The target was a bacterial multi-ubiquitin domain-containing protein.

Target sequence: MTIEVDRASAGAPYLAAGQQREIHFRVDGEPCETEHRELTPNQIIKEFGRKDPATHYLVQIEEGHERVSYKDKGNDPIELHDGDSFQVISTGPMPVS

Starting antibody Fv, numbered sequentially along each chain: VH: EVKLQESGGGLVQPGGSMKLSCVASGFTFSSYSMSWVRQSPEKGLEWVAEIISKKKNYATHYAESVKGKFIISRDDSKSRLYLQMNSLRAEDTGIYYCVLEGEGTQLLGYWGQGTSVTVSS VL: DIQLTQSPAFMAASPGEKVTITCSVSSSIEDAGLHWYQQKSETSPKPWIYGASNLESGVPVRFSGSGSGTSYSLTISSMEAEDAATYYCQQDESYPLTFGGGTKLEIK

Co-folded model of the target and the binder:
């Protein structure tokens, strides 16, 4: 029944091959975007946080003050979704970045 | 640019009621948790209440001192946060700030200028 | 409830002095859940340090944060007049969210 009225899926031409949807997320409050559906925490720390993965770890922030720590999991890929939010946390005496 | 503007404060007698409002702009309001935080000379900063986004069904949390008297709510279509305050007492006197939560970053650090509430006979 | 106790409640420092403000937490928390705010007279609080040791954007490098578990501190390596303010610690490890009582820091 509903498939007859679903114009968004039935009527729209699919975008050409090679067009990619960017994933929009945040690191330390700064907007970021990537074409990759997965990145490791260490990649996020280095490429988007601009910090050294040897002295930092990644925390994913969720509403309700929930945190998912990726401490000691820096090379384990995580799936990215639009609206994901991360913080980069120093593991020791704080260097000036 | 994130903006938070509180309103609705003023003078109220003990036992009275008051509704605070906060108008938000510069961010996708419906995607973020919001809080009220109050400040008085006697107690300093005191978190009052929080309302989570639609993703978590607008879950609410309250400080023990205000449970059963205050009701936090939001209207995402108007980008507004509210605090209904009932059974007000002198210890509820203070400046009430609308606060954007969410990420623990600069966006989490957006506090309005506050609206003053005075509970006095 | 997690209670935060700041020490001292009031402090004055001369330009160039090292300042240390402490925040004692009634039960152990993760450092990611401890934050510091600066508030100057007639203004709302500003986030200053997040996750115990990470400076917010625009915070002078003379500020640092440290600690873990139940003991945290904010340090100014060399006091400047503009650092005169009230500093609050805050935890968001568990509900209810709580603040320390504040440390009012003045310039001599």
């Amino acid at each position: 029944m509903t498939i007859e009225v679903d114009r968004a899926s039935a009527g729209a031409p699919y975008l050409a091959a090679g067009q990619q949807r960017e994933i929009h997320f945040r690191v330390d409050g700064e907007p970021c975007e990537t074409e990759h559906r997965e990145l490791t925490p260490n990649q996020i720390i280095k490429e988007f946080g601009r910090k050294d993965p040897a002295t930092h770890y990644l925390v994913q922030i969720e509403e309700g003050h929930e945190r998912v720590s990726y401490k000691d999991k820096g090379n384990d890929p995580i799936e990215l979704h639009d609206g994901d939010s991360f913080q980069v946390i120093s593991t020791g005496p704080m260097p000036v970045s | 640019e994130v903006k938070l503007q509180e309103s609705g404060g003023g003078l109220v007698q003990p036992g009275g009621s008051m509704k605070l409002s906060c108008v938000a702009s510069g961010f996708t309001f419906s995607s973020y948790s919001m809080s009220w935080v109050r400040q008085s000379p006697e107690k300093g900063l005191e978190w009052v209440a929080e309302i989570i986004s639609k993703k978590k069904n607008y879950a609410t949390h309250y400080a023990e001192s205000v449970k059963g008297k205050f009701i936090i709510s939001r209207d995402d279509s108007k980008s507004r946060l509210y605090l209904q305050m009932n059974s007000l007492r002198a210890e509820d006197t203070g400046i009430y700030y609308c606060v954007l939560e969410g990420e623990g970053t600069q966006l989490l650090g957006y506090w309005g200028q506050g609206t003053s509430v005075t509970v006095s006979s | 409830d997690i209670q935060l106790t700041q020490s001292p409640a009031f402090m004055a420092a001369s330009p160039g002095e090292k300042v240390t403000i402490t925040c004692s937490v009634s039960s152990s928390i993760e450092d990611a859940g401890l934050h510091w705010y600066q508030q100057k007279s007639e203004t709302s609080p500003k986030p200053w340090i997040y996750g115990a040791s990470n400076l917010e954007s625009g915070v002078p490098v003379r500020f640092s944060g440290s600690g873990s578990g139940t003991s945290y501190s904010l340090t100014i390596s060399s006091m400047e007049a503009e650092d005169a303010a009230t500093y609050y610690c805050q935890q968001d490890e568990s509900y209810p969210l709580t603040f320390g009582g504040g440390t009012k820091l003045e310039i001599k």

All structures were predicted, and every binding outcome was computed from them rather than measured.

The heavy Ser33Leu and Glu103Gly substitutions compromised predicted affinity. In CDR-H1, Leu33 kept a backbone hydrogen bond to target Glu63 but replaced the serine's other bond with packing. In CDR-H3, Gly103 gave up a salt bridge to target Arg26 and a hydrogen bond to target Ser85, leaving a backbone bond to Arg26. The pose shifted, and either polar loss could have contributed.

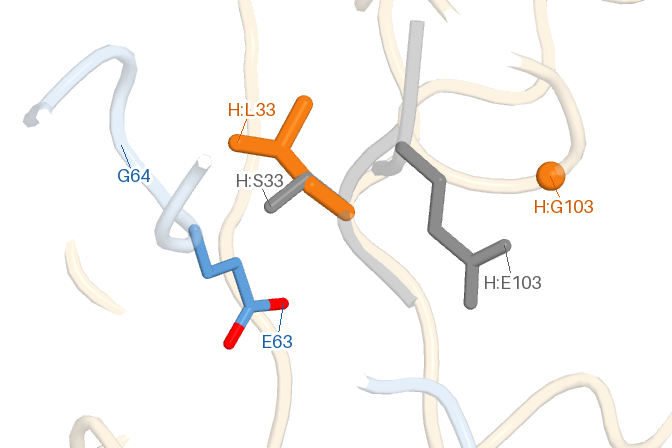
Heavy Ser33Leu and Glu103Gly near target Glu63 and Gly64, with old side chains gray, new ones orange and target residues blue. Each close-up shows one of several predicted models, with close polar atoms joined by dashes; only those that persist from model to model count as bonds in the text.

Predicted affinity following heavy Ile52Val and Glu103Met was about unchanged, and the starting design remained the running best. Val52 in CDR-H2 lay against target Glu63, as isoleucine had. Met103 still touched target Arg26 without the salt bridge. In the shifted pose, new CDR-H3 backbone bonds to target Ser85 and Gln87 may have offset the losses.

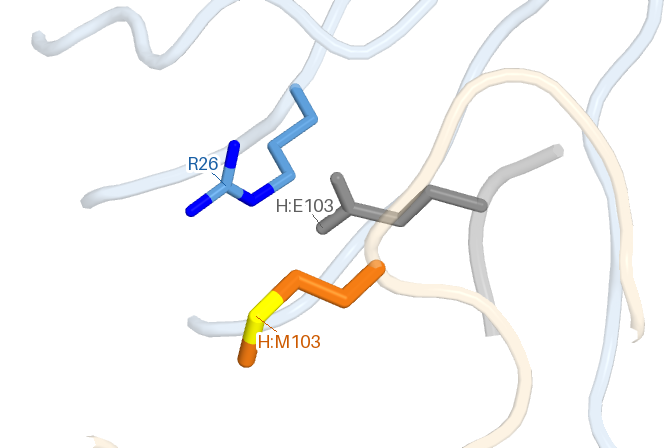
Heavy Glu103Met beside target Arg26.

Under the heavy Ile52Glu and light Tyr50Arg variant, modelled interaction with the target was disfavoured. No reliable pose emerged. Glu52 would have placed a negative charge beside target Glu63, while Arg50 removed a framework ring that had hydrogen-bonded to target Asp28 and rested on Gln87 and Ile89.

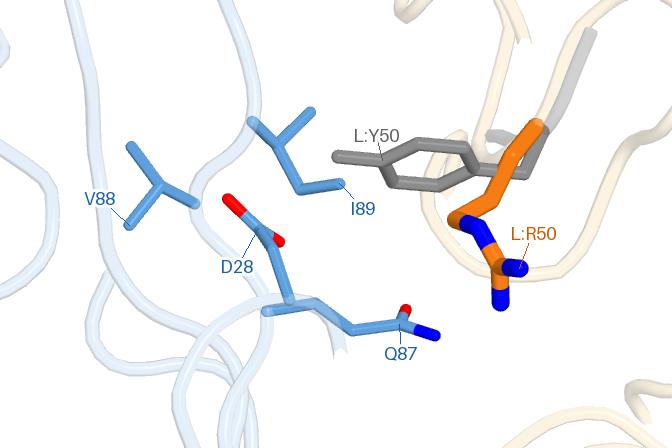
Light Tyr50Arg with target Asp28, Gln87, Val88 and Ile89.

With heavy Ser33Tyr and Ile52Lys, the running best was predicted to be by far the better binder. Both original residues contacted target Glu63, and the variant could not be placed with confidence. Lysine offered a complementary charge, but the longer side chains may have crowded this target loop.

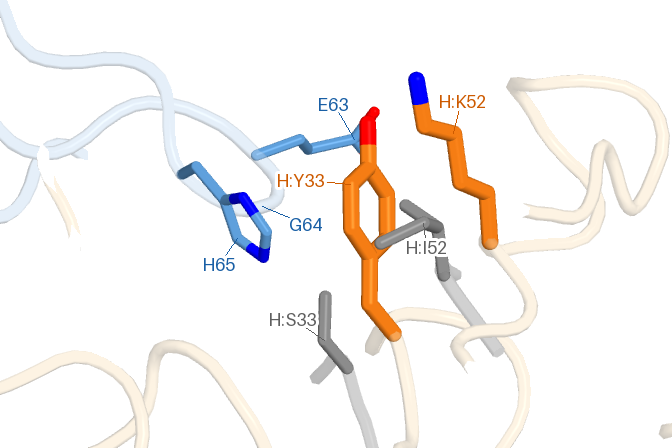
Heavy Ser33Tyr and Ile52Lys near target Glu63, Gly64 and His65.

The heavy Gly104Ile and light Tyr50Arg substitutions severely compromised predicted affinity. Gly104 had only grazed target Gln87, and a branched side chain might have restricted CDR-H3. The pose was uncertain, however, and the arginine had already appeared in a weaker variant, so the cause was unresolved.

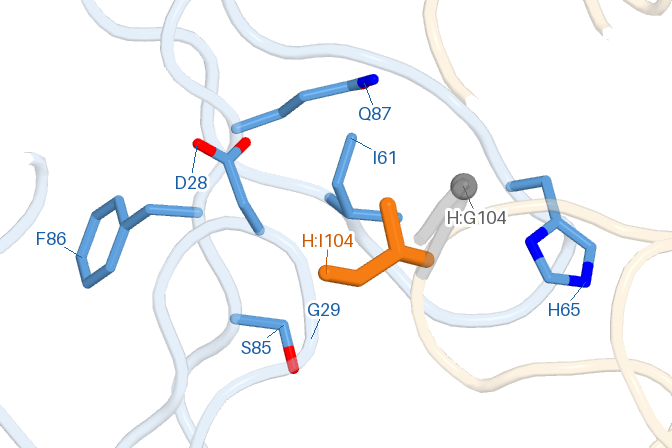
Heavy Gly104Ile among target residues including Ser85, Phe86 and Gln87.

Computed affinity following heavy Ser53Arg and Glu103Ser was much lower. Ser53 in CDR-H2 had hydrogen-bonded to target Glu63 through both backbone and side chain, an arrangement that bulky arginine might disrupt. Ser103 could not form the salt bridge to target Arg26. No dependable pose was available to test either explanation.

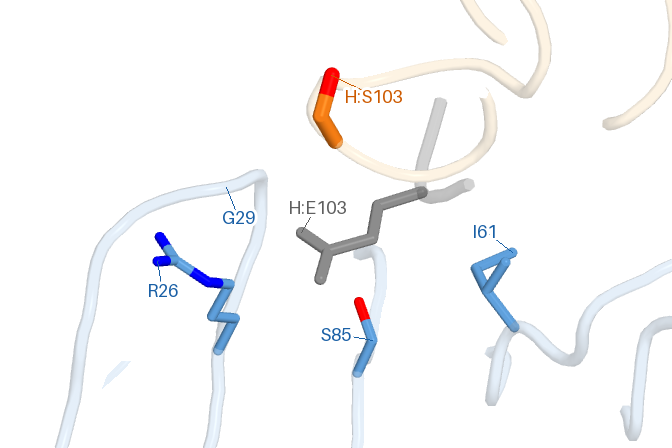
Heavy Glu103Ser on the earlier pose, with target Arg26, Gly29, Ile61 and Ser85.

Under the heavy Ile52Leu and light Asn54Ile variant, predicted interaction was favoured, and it became the running best. Leu52 reached target Gly64 as well as Glu63, suggesting a closer fit to that loop. In CDR-L2, Ile54 exchanged a hydrogen bond to the target Ser90 backbone for contact with Asp28 and Gln87. The pose shifted: light Glu30 gained a bond to target Tyr57, and heavy Glu103 lost its salt bridge.

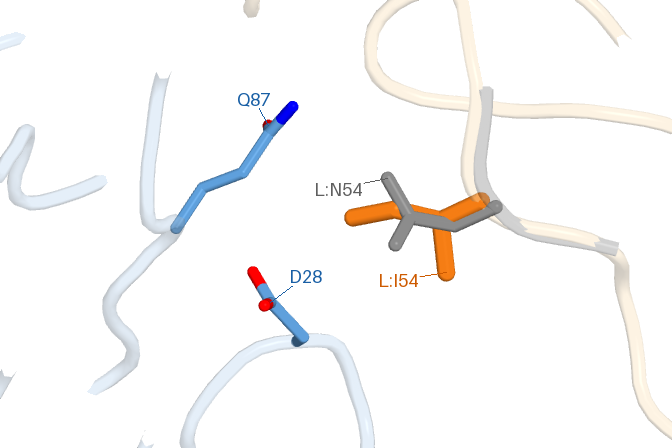
Light Asn54Ile beside target Asp28 and Gln87.

With heavy Glu101Tyr and light Glu93Asp, the running best was outperformed in the predictions, and both substitutions were carried forward. In CDR-H3, Tyr101 replaced a hydrogen bond to target His65 with packing, plausibly because an aromatic ring suited the imidazole. Heavy Lys56 also gained a salt bridge to target Glu62. Position 93 in CDR-L3 stayed marginal to target Arg67, making the tyrosine the likelier, though unproven, contributor.

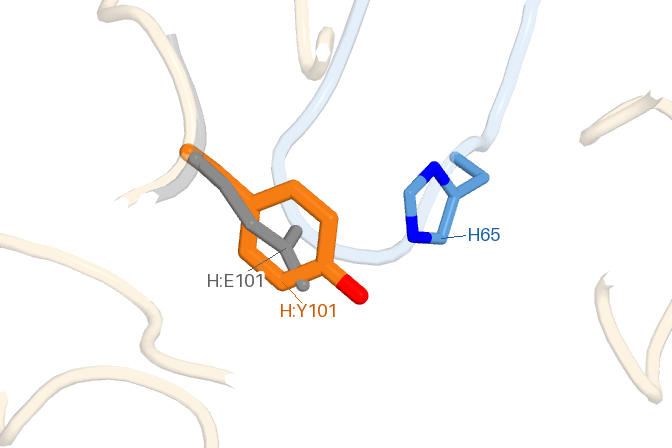
Heavy Glu101Tyr beside target His65.

The heavy Tyr101Phe and light Tyr95Phe substitutions sharply reduced predicted affinity. Both tyrosines had lain against target His65, and Tyr95 in CDR-L3 also hydrogen-bonded to the target Gly64 backbone. No trustworthy pose was obtained. Since both rings remained, at least one hydroxyl appeared to matter.

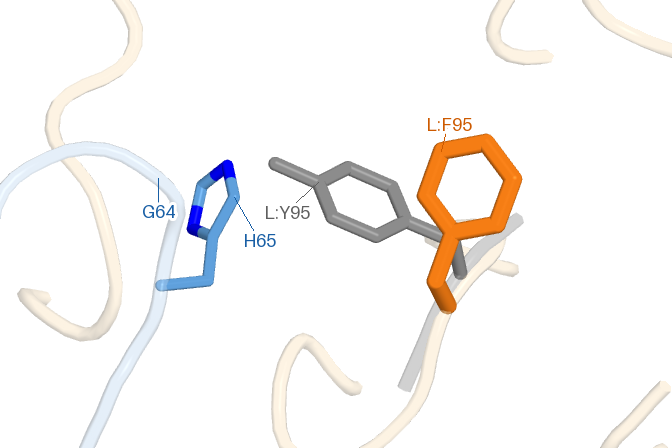
Light Tyr95Phe on the earlier pose, with target Gly64 and His65.

Modelled affinity following heavy Thr105Gln and Gln106Tyr turned out far lower. In CDR-H3, Gln106 had contacted target Ile61 and Glu63 and hydrogen-bonded to the Gly64 backbone, whereas Tyr106 retained only Ile61. Gln105 reached Glu63 in the shifted pose, having made only slight contacts as threonine, but this apparently did not compensate.

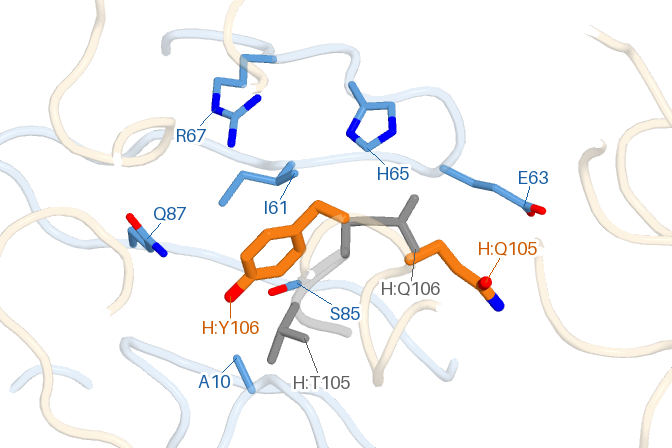
Heavy Thr105Gln and Gln106Tyr among target residues including Ile61, Glu63 and His65.

Under the heavy Gln106Trp and light Ile54Asn variant, computed interaction was disfavoured. Trp106 spread across target Ile61, Glu62, Glu63 and His65 but lacked the bond to Gly64. Asn54 bonded to the target Val88 backbone, which isoleucine had merely brushed. Broader packing at heavy 106 seemed a poor replacement for the glutamine's specific hydrogen bond.

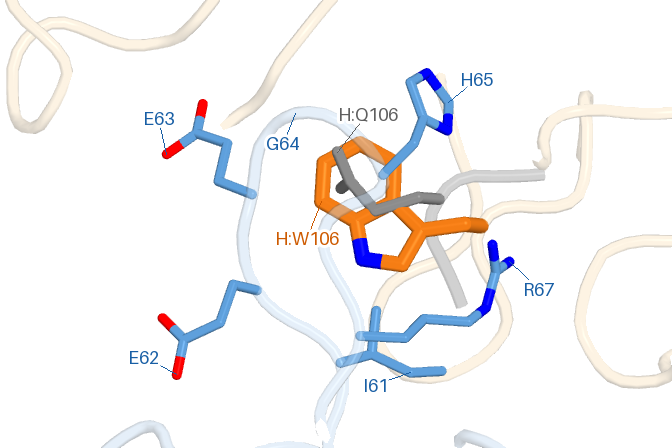
Heavy Gln106Trp with target Ile61 through His65 and Arg67.

Against heavy Leu52Ile and light Asp93Ser, the running best remained the better predicted binder. Ile52 kept target Glu63 but lost Gly64. Heavy Ser53 also lost its backbone bond to Glu63, and heavy Lys56 its salt bridge to target Glu62. Light 93 remained peripheral, so the result suggested that leucine seated CDR-H2 better.

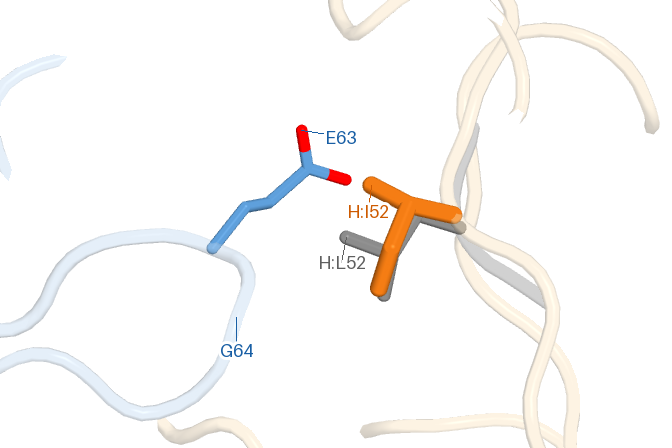
Heavy Leu52Ile beside target Glu63 and Gly64.

The heavy Ser33Arg and Tyr101Phe substitutions greatly compromised predicted affinity. They removed the serine that bonded to target Glu63 and the hydroxyl of the ring against target His65, and the pose became unreliable. As with lysine earlier, adding positive charge near Glu63 was not enough.

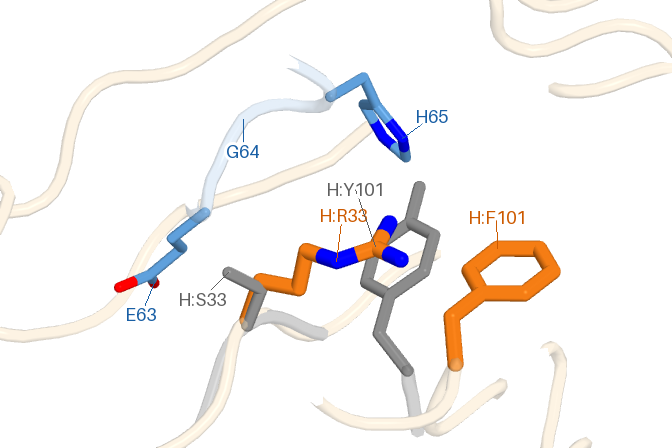
Heavy Ser33Arg and Tyr101Phe on the earlier pose, with target Glu63, Gly64 and His65.

Predicted affinity following light Tyr50Asn and Ile54Asn was much higher, and this variant became the running best. Tyr50 had rested on target Gln87, while Asn50 made no persistent contact. Asn54 again bonded to the target Val88 backbone. Light Ala32 gained contact with target Arg67 and a backbone bond to Gln87, and heavy Thr105 reached target Asp28. A smaller residue at light 50 may have let the loops settle closer, which long arginine would not have allowed.

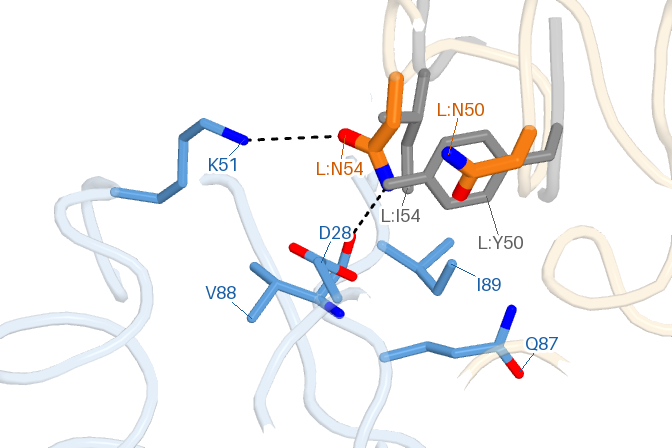
Light Tyr50Asn and Ile54Asn near target Asp28, Lys51, Gln87, Val88 and Ile89.

Under the heavy Glu103Tyr and Gln106Gly variant, modelled interaction was strongly disfavoured. Tyr103 stayed against target Arg26 but could not form the salt bridge that glutamate had regained. Gly106 lost the bond to target Gly64 and only skimmed Ile61, His65 and Arg67. Weakening both CDR-H3 attachments together probably accounted for the drop.

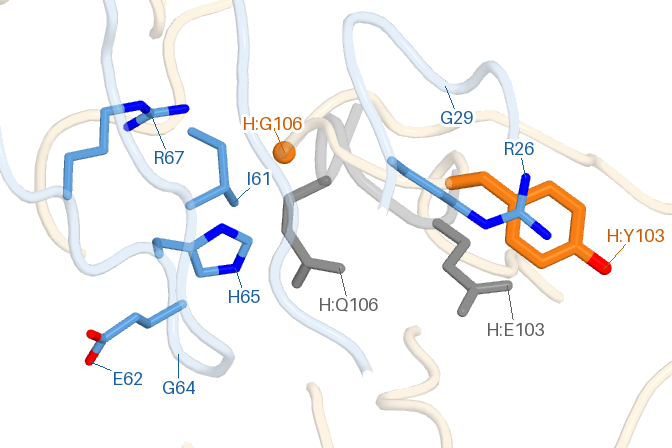
Heavy Glu103Tyr and Gln106Gly among target residues including Arg26, Ile61 and Gly64.

With heavy Ser33Leu and Gln106Gly, the running best was again expected to bind better. Leu33 touched target Glu63 without hydrogen bonding, and Gly106 gave up the glutamine's contacts with that loop. Light Tyr95 also lost its bond to target Gly64, suggesting a looser hold on the loop as a whole.

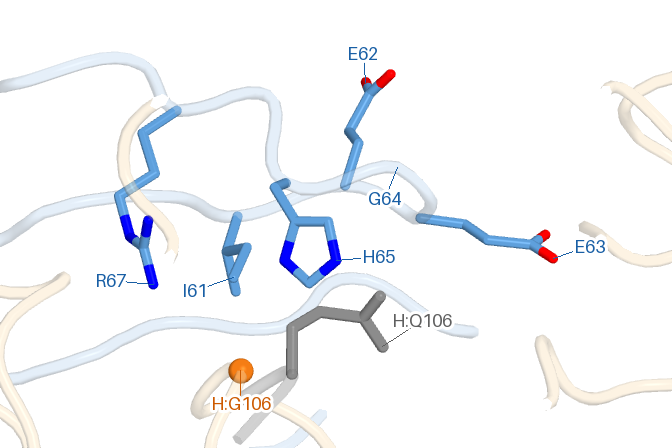
Heavy Gln106Gly with target Ile61 through His65 and Arg67.

The heavy Ser33Leu and Gln106Trp substitutions lowered predicted affinity substantially. Leu33 contacted target Glu63 and bonded to it only through the backbone. Trp106 lay against target Gly29, away from the glutamine's partners. Heavy Thr105 lost target Asp28 and light Ala32 lost its bond to target Gln87, consistent with added bulk disturbing the close fit.

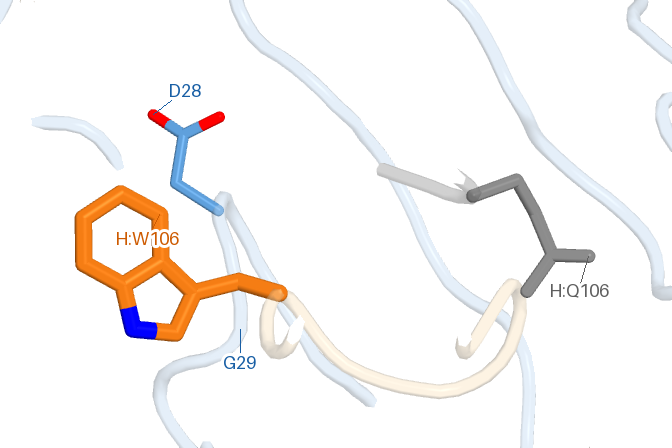
Heavy Gln106Trp beside target Asp28 and Gly29.

The best design overall carried heavy Ile52Leu and Glu101Tyr with light Tyr50Asn and Glu93Asp; light 54 had returned to asparagine. It had a confidently modelled interface and was predicted to bind far better than the start.

Final sequence: VH: EVKLQESGGGLVQPGGSMKLSCVASGFTFSSYSMSWVRQSPEKGLEWVAEILSKKKNYATHYAESVKGKFIISRDDSKSRLYLQMNSLRAEDTGIYYCVLYGEGTQLLGYWGQGTSVTVSS VL: DIQLTQSPAFMAASPGEKVTITCSVSSSIEDAGLHWYQQKSETSPKPWINGASNLESGVPVRFSGSGSGTSYSLTISSMEAEDAATYYCQQDDSYPLTFGGGTKLEIK

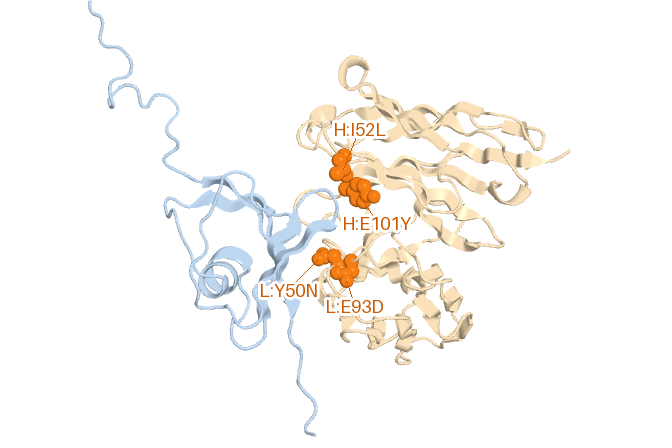
The final complex, with the target pale blue, the binder pale orange and side chains differing from the start as orange spheres.

Overall, the predictions favoured a close hold on target Glu63, Gly64 and His65, though paired substitutions left individual contributions uncertain. Glu63 was best served by small hydroxyl residues at heavy 33 and 53 and leucine at heavy 52, with heavy Lys56 pairing with neighbouring Glu62. The Gly64 backbone took hydrogen bonds from heavy Gln106 and light Tyr95. His65 suited tyrosine rings at heavy 101 and light 95, with hydrogen bonds from heavy Glu50 and light Asp92.

Around this core, acidic residues at heavy 103 and light 92 paired with target Arg26 and Arg67, although methionine at heavy 103 was tolerated in one variant. The target strand from Gln87 to Ile89 favoured a compact light-chain surface of Ala32, Asn50 and Asn54. The predictions argued against larger residues at heavy 33 or 53, charge at heavy 52, arginine at light 50, phenylalanine in place of the tyrosines at target His65, and glycine or aromatics at heavy 106.